# Design review: a helical minibinder for the glutamate mutase sigma subunit

This site on an archaeal glutamate mutase sigma subunit poses a mixed chemical problem. Its helices present largely nonpolar side chains, while the neighboring loops offer amides, a tyrosine and exposed backbone. A binder has to cover the greasy surface without stranding polar groups away from both water and a hydrogen-bond partner.

Target sequence: MSATDPTVVLGTIGSDAHAVGITLLDHALREAGFTVHNLGAQTAKTEFATAAADHDADAVLVSSLYGHAQQDCAGLHDQLAAAGVDATTVVGGNLAVGQTDFETVKQRFEEMGFDRVFSAQTGFEAVVDAVKTELDVDERSPTTTTLGA

Starting binder, 69 residues: QNLAAYAKASLKELIKYWEKLNSEAVEAYNKMMDTESEEEAAELEREYYSLEFEKDEVFVFIQKKRAAQ

Every structure here is computed, and every verdict on binding is a prediction from the modeled interface, not a measurement. The binder faces the target with its second and third helices. Each variant is made from and compared with the reference, the best design up to that point.

## 1. N22M + Y48V

Against the starting reference, N22M + Y48V is predicted to bind far worse. In the reference, N22 on helix 2 only grazes target A120, and Y48 on helix 3 hydrogen-bonds to target Y66. Valine cannot make that bond, and methionine may crowd its surroundings. The variant has no reliable placement on the target, however, and neither change is isolated.

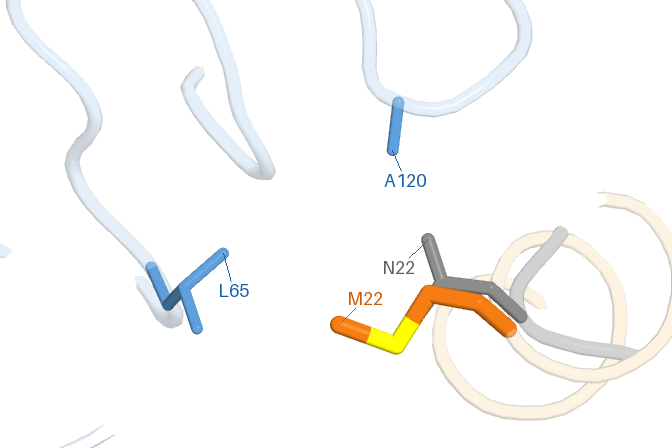
N22M is overlaid on the reference pose near target L65 and A120, with the old side chain gray, the new one orange and target residues blue. In every panel, a dashed line is a polar contact in that particular model; a bond that most other predictions lack is treated as absent in the text.

## 2. R66K

Applied to this binder, R66K is predicted to be roughly neutral for binding. R66, near the end of helix 3, lies against target H27 and hydrogen-bonds to it. Lysine keeps the positive charge but only brushes target T23 and H27. Losing arginine's contacts at so little cost suggests that they contribute little net benefit. The reference stays.

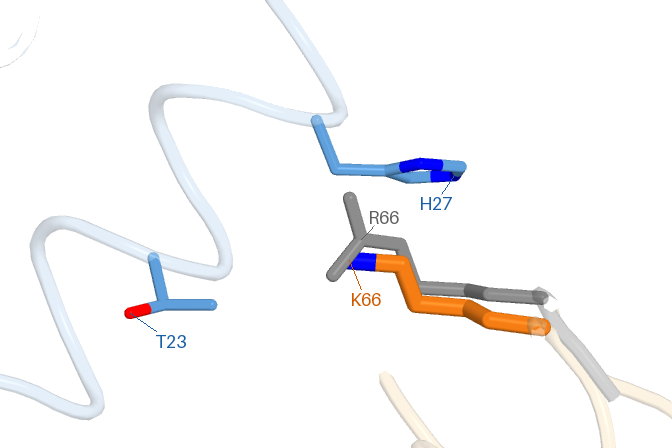
R66K is shown beside target T23 and H27.

## 3. I15Q + S23E + D34I

As far as predicted binding goes, I15Q + S23E + D34I is strongly detrimental. Along helix 2 of the reference, I15 rests on target F124, S23 hydrogen-bonds to target Q121, and D34 skims target G98 and Q99. The changes make a nonpolar contact polar, add a longer, charged side chain and bring a branched hydrocarbon toward a polar loop. No dependable pose emerges to show which matters.

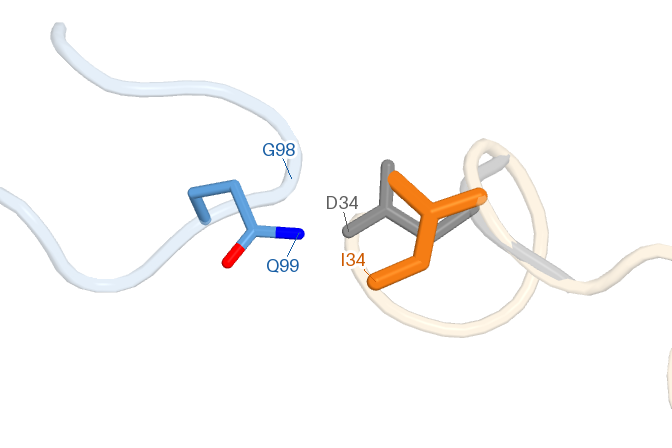
D34I is overlaid on the reference pose near target G98 and Q99.

## 4. N30V

For N30V, predicted binding is much lower. N30 on helix 2 hydrogen-bonds to N94 in a target loop. Valine is similar in size, but its side chain can neither donate nor accept a hydrogen bond. Although the variant's pose is uncertain, this single change suggests that the loop needs a polar partner here.

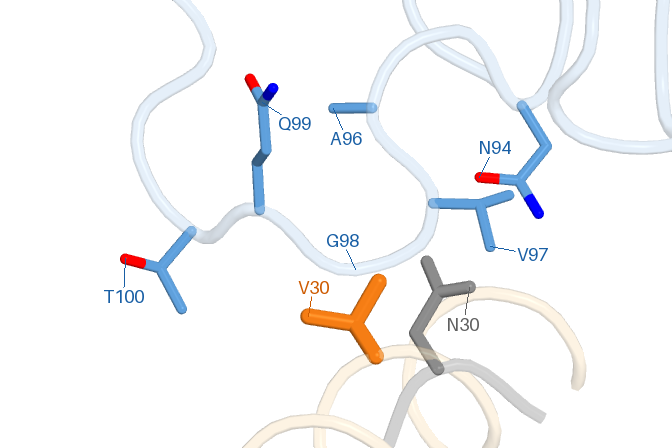
N30V is shown with target N94 and the stretch from A96 to T100.

## 5. I15P

With I15P, predicted binding moves downward. Isoleucine on helix 2 leans on target F124, whereas proline holds no consistent contact. Proline also lacks the backbone NH used in helical hydrogen bonding, so lost packing and a disturbed helix are both plausible causes. A new hydrogen bond from binder E52 to target Y66 does not make up the difference.

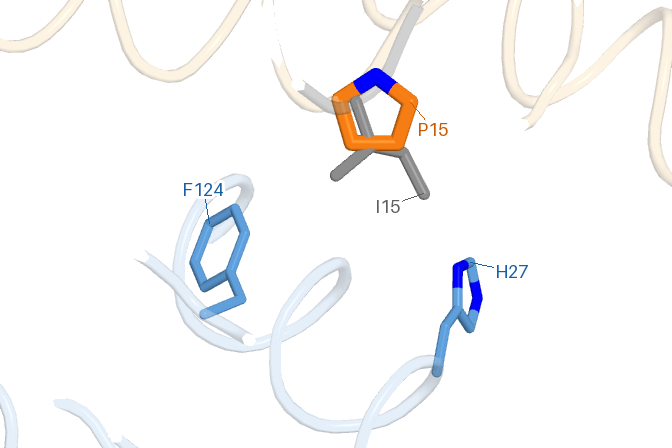
I15P is shown near target H27 and F124.

## 6. N22E + Y29R + N30S

Compared with the reference, N22E + Y29R + N30S is predicted to bind worse. On helix 2, position 22 trades a faint contact with target A120 for packing against L65. R29 hydrogen-bonds to the backbone of target Y66, the residue that Y29 packs against. S30 loses the bond to target N94 and just reaches G98.

Elsewhere, binder S23 touches target Q121 without its former hydrogen bond, and binder D34 settles against target Q99. The loss at position 30 fits the N30V result, but the other changes may share the cost.

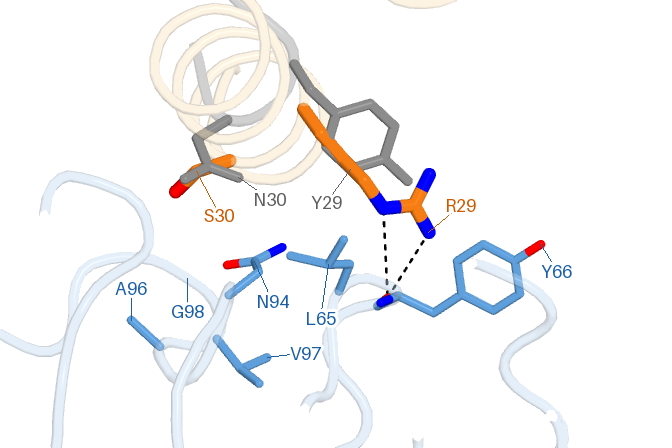
Y29R and N30S are shown among target L65, Y66, N94 and G98.

## 7. W18H

In this binder, W18H is predicted to be highly detrimental to binding. W18 on helix 2 spans target V20, L24 and F124, a nonpolar patch formed by helices. Histidine is smaller and more polar, and the variant cannot be placed with confidence. The likely explanation is that the patch needs the broad surface of the indole ring.

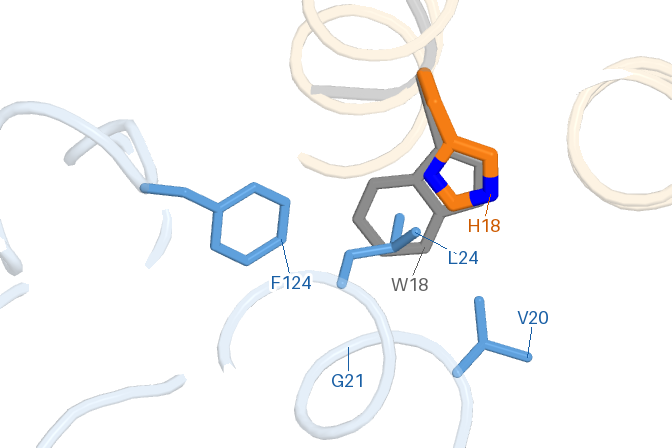
W18H is overlaid on the reference pose with target V20, G21, L24 and F124.

## 8. K12D + Y29L + Q63R

In terms of predicted binding, K12D + Y29L + Q63R is very harmful. K12 on helix 2 and Q63 on helix 3 make only glancing contacts, with target E125 and T23 respectively, while binder Y29 lies against target Y66. Aspartate could repel E125, and leucine gives up an aromatic pairing. Without a trustworthy pose, both remain conjecture.

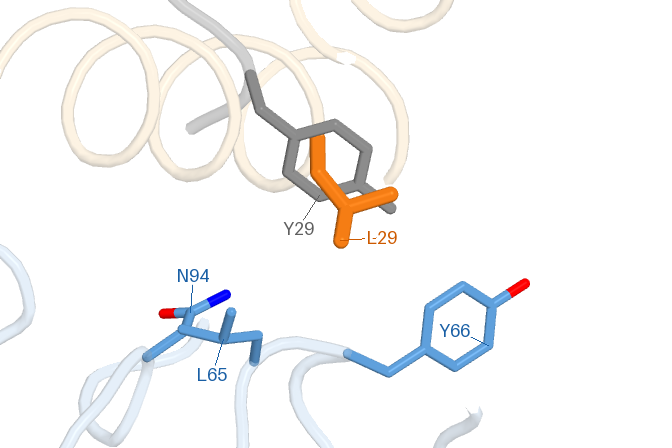
Y29L is shown beside target L65, Y66 and N94.

## 9. W18Y + E19F + I62Y

For W18Y + E19F + I62Y, modeled binding is far lower. In the reference, W18 covers the nonpolar patch and I62 on helix 3 meets target L24. E19 on helix 2 lies over target G123 and F124 and hydrogen-bonds to the F124 backbone. Phenylalanine cannot keep that bond, and the tyrosines reshape the packing surface. The pose is unresolved, but aromatic character alone appears insufficient.

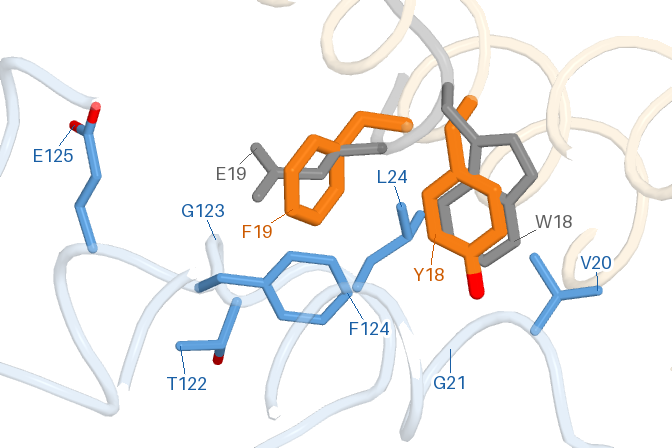
W18Y and E19F are shown with target V20, L24, G123 and F124.

## 10. L11F + N30D

L11F + N30D sends predicted binding downward. On helix 2, L11 has only a light contact with target H27, and N30 bonds to target N94. Phenylalanine adds bulk, while aspartate keeps asparagine's shape but loses its donor group and gains a charge. A need for the neutral amide would fit the other position 30 variants, though there is no reliable pose and L11F may contribute.

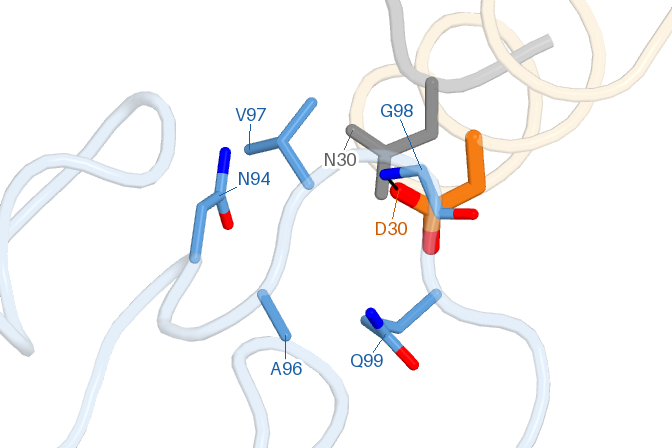
N30D is shown with target N94 and the stretch from A96 to Q99.

## 11. E19W

Set against the reference, E19W is predicted to bind far worse. Binder E19 contacts target G123 and F124, and its carboxylate is well suited to accept a hydrogen bond from the F124 backbone. Tryptophan is much larger and offers no equivalent acceptor. The variant finds no convincing pose, so the lost bond, crowding or both may be responsible.

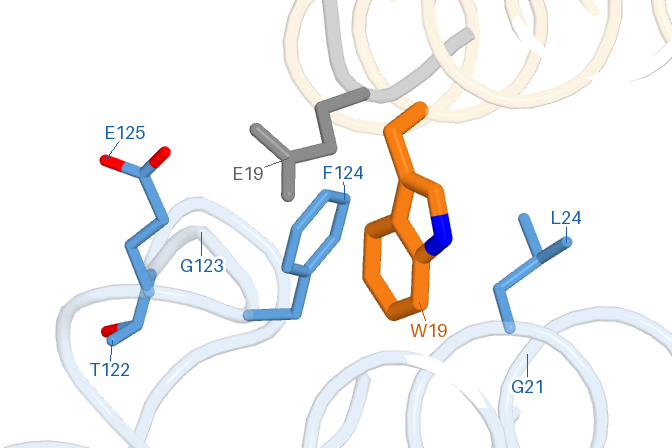
E19W is shown near target G21, L24 and the stretch from T122 to E125.

## 12. I15M + V26I

Applied to the reference, I15M + V26I is predicted to be about neutral for binding. On helix 2, M15 keeps the contact with target F124 and also reaches L24 and H27. I26 sits against target N94 and A120, as valine does. These conservative nonpolar changes seem tolerated together, but the wider contact brings no clear gain, and neither is kept.

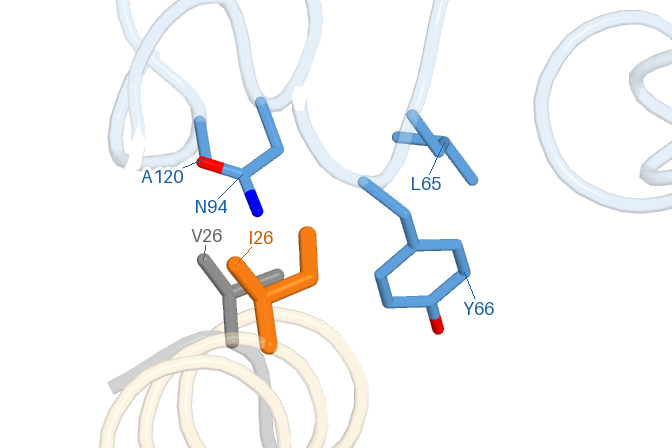
V26I is shown among target L65, Y66, N94 and A120.

## 13. R66W

As far as predicted binding goes, R66W is strongly beneficial. Arginine on helix 3 engages only target H27. Tryptophan retains both packing and a hydrogen bond there and also covers target T23 and L24. Its rigid ring probably buries this helical surface better than flexible, charged arginine or lysine, while still offering an NH donor. This variant becomes the reference.

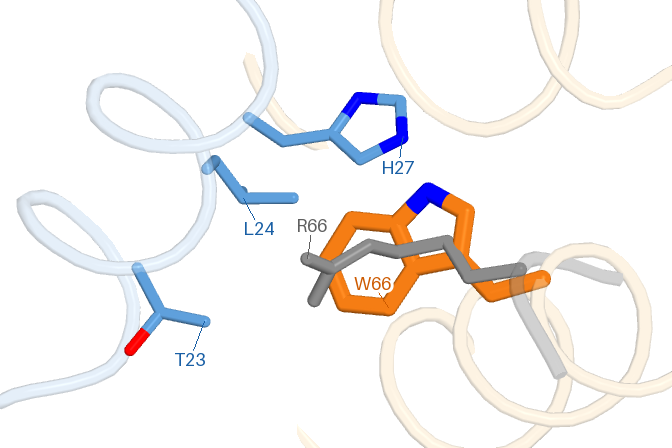
R66W is shown beside target T23, L24 and H27.

## 14. M33V + Y48F

For M33V + Y48F, predicted binding is higher. On helix 2, M33 rests against target V97, whereas the shorter valine only grazes G98. In the current reference, Y48 on helix 3 no longer holds a steady target contact, and its replacement F48 packs against target Y66. Dropping the hydroxyl may favor ring contact, though the two changes are not tested separately. Both join W66 in the reference.

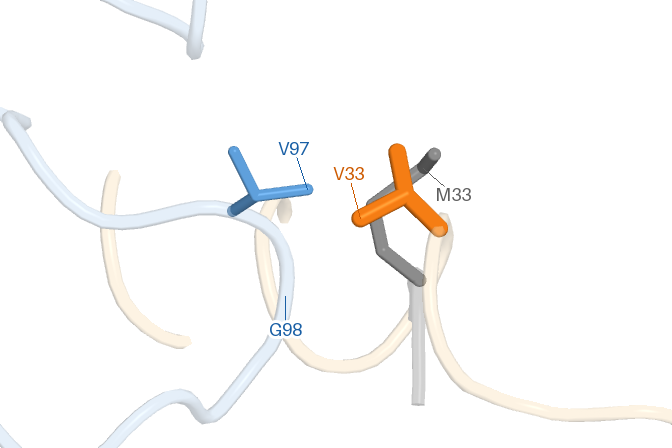
M33V is shown near target V97 and G98.

## 15. E19S + S23H + W66F

With E19S + S23H + W66F, predicted binding moves sharply downward. Binder S19 scarcely reaches target F124, losing glutamate's packing and backbone bond. H23 touches target Q121 without serine's hydrogen bond. F66 keeps target L24 and H27 but gives up T23. The loss at position 19 echoes E19W, although the smaller ring at 66 and the histidine could also matter. The reference is unchanged.

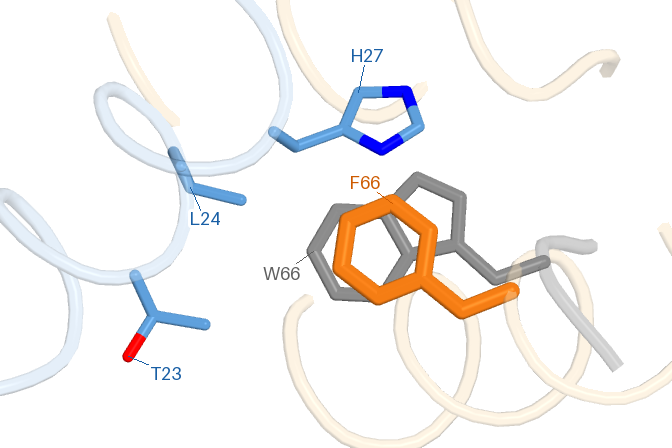
W66F is shown beside target T23, L24 and H27.

## 16. W18M + E52S + F59Y

Relative to the reference, W18M + E52S + F59Y is predicted to bind far worse. Binder W18 here covers target V20, G21, L24 and F124. On helix 3, E52 hydrogen-bonds to target Y66, and F59 lies across target V20, T23 and L24. The changes remove the indole, shorten a polar side chain and bring a hydroxyl toward nonpolar surface. Losing W18 is a plausible cause given W18H, but no firm pose or matching single change confirms it.

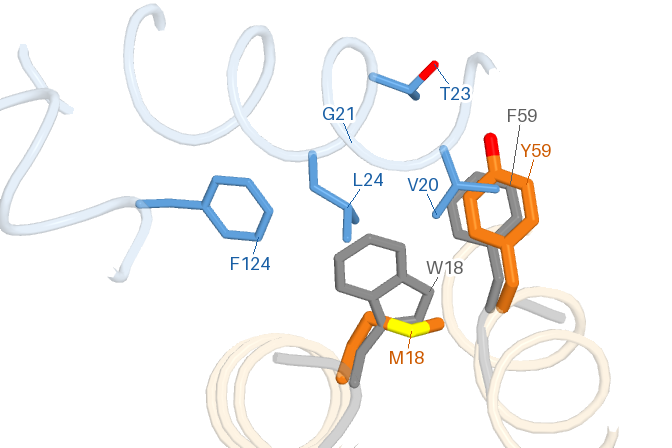
W18M and F59Y are shown with target V20, G21, T23, L24 and F124.

## 17. S23V + Y29F + M32R

Applied to this binder, S23V + Y29F + M32R is predicted to be beneficial for binding. On helix 2, V23 replaces serine's hydrogen bond to target Q121 with packing, and F29 keeps the contact with target Y66. Neither methionine nor arginine at 32 steadily touches the target, so contacts explain no role for that change.

Nearby, binder E27 gains a hydrogen bond to target Q121, while binder K31 and V33 close onto target Q99 and G98 respectively. The gain may reflect a snugger fit along these loops, with no single change clearly responsible. All three are kept.

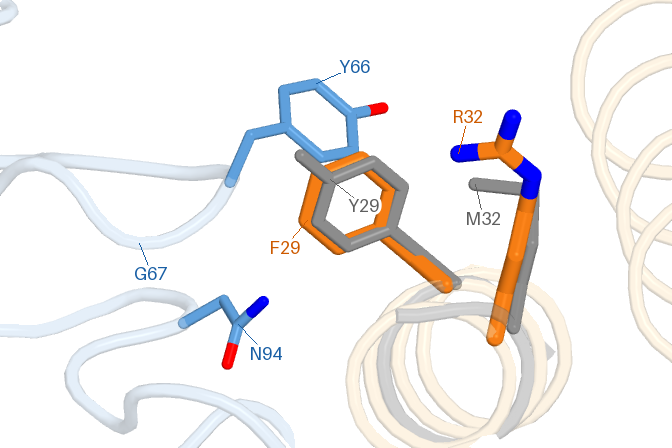
Y29F and M32R are shown with target Y66, G67 and N94.

## The resulting design

The best design overall carries S23V + Y29F + M32R + M33V + Y48F + R66W. It is predicted to bind far better than the start, and its interface is modeled with confidence.

Final sequence: QNLAAYAKASLKELIKYWEKLNVEAVEAFNKRVDTESEEEAAELEREFYSLEFEKDEVFVFIQKKWAAQ

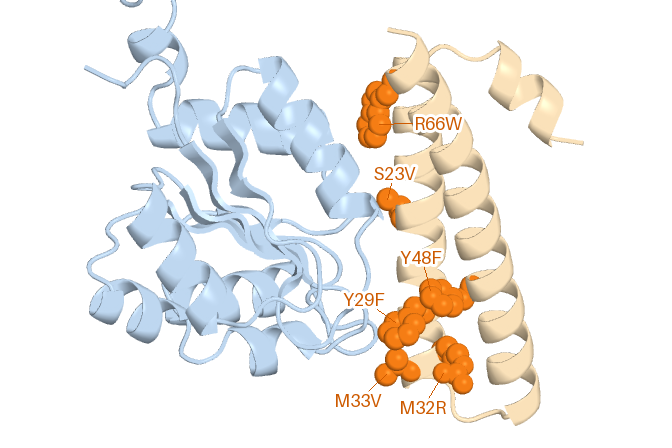
The whole final complex is shown with the target pale blue, the binder pale orange and side chains that differ from the start as orange spheres.

## What this target wants

On the target's helical patch, the predictions favor broad nonpolar side chains. Binder W18 covers target V20, G21, L24 and F124, and binder W66 covers target T23, L24 and H27. Single changes support tryptophan at both positions. Binder I15, F59 and I62 complete the packing, and methionine appears tolerable at 15.

Along the loops, they favor phenylalanine at binder 29 and 48 against target Y66, and compact nonpolar residues at 23, 26 and 33, although this evidence comes from combined changes. The best-supported polar residues are binder E19, bonded to the target F124 backbone, and binder N30, bonded to target N94 and the G98 backbone. In the final model, binder E27, D34 and E52 add hydrogen bonds to target Q121, the Q99 backbone and Y66 respectively.

The predictions argue against shrinking binder W18, replacing E19 or N30, or putting proline at 15. Nonpolar surface is favored where it extends packing, provided the target's polar groups keep their partners.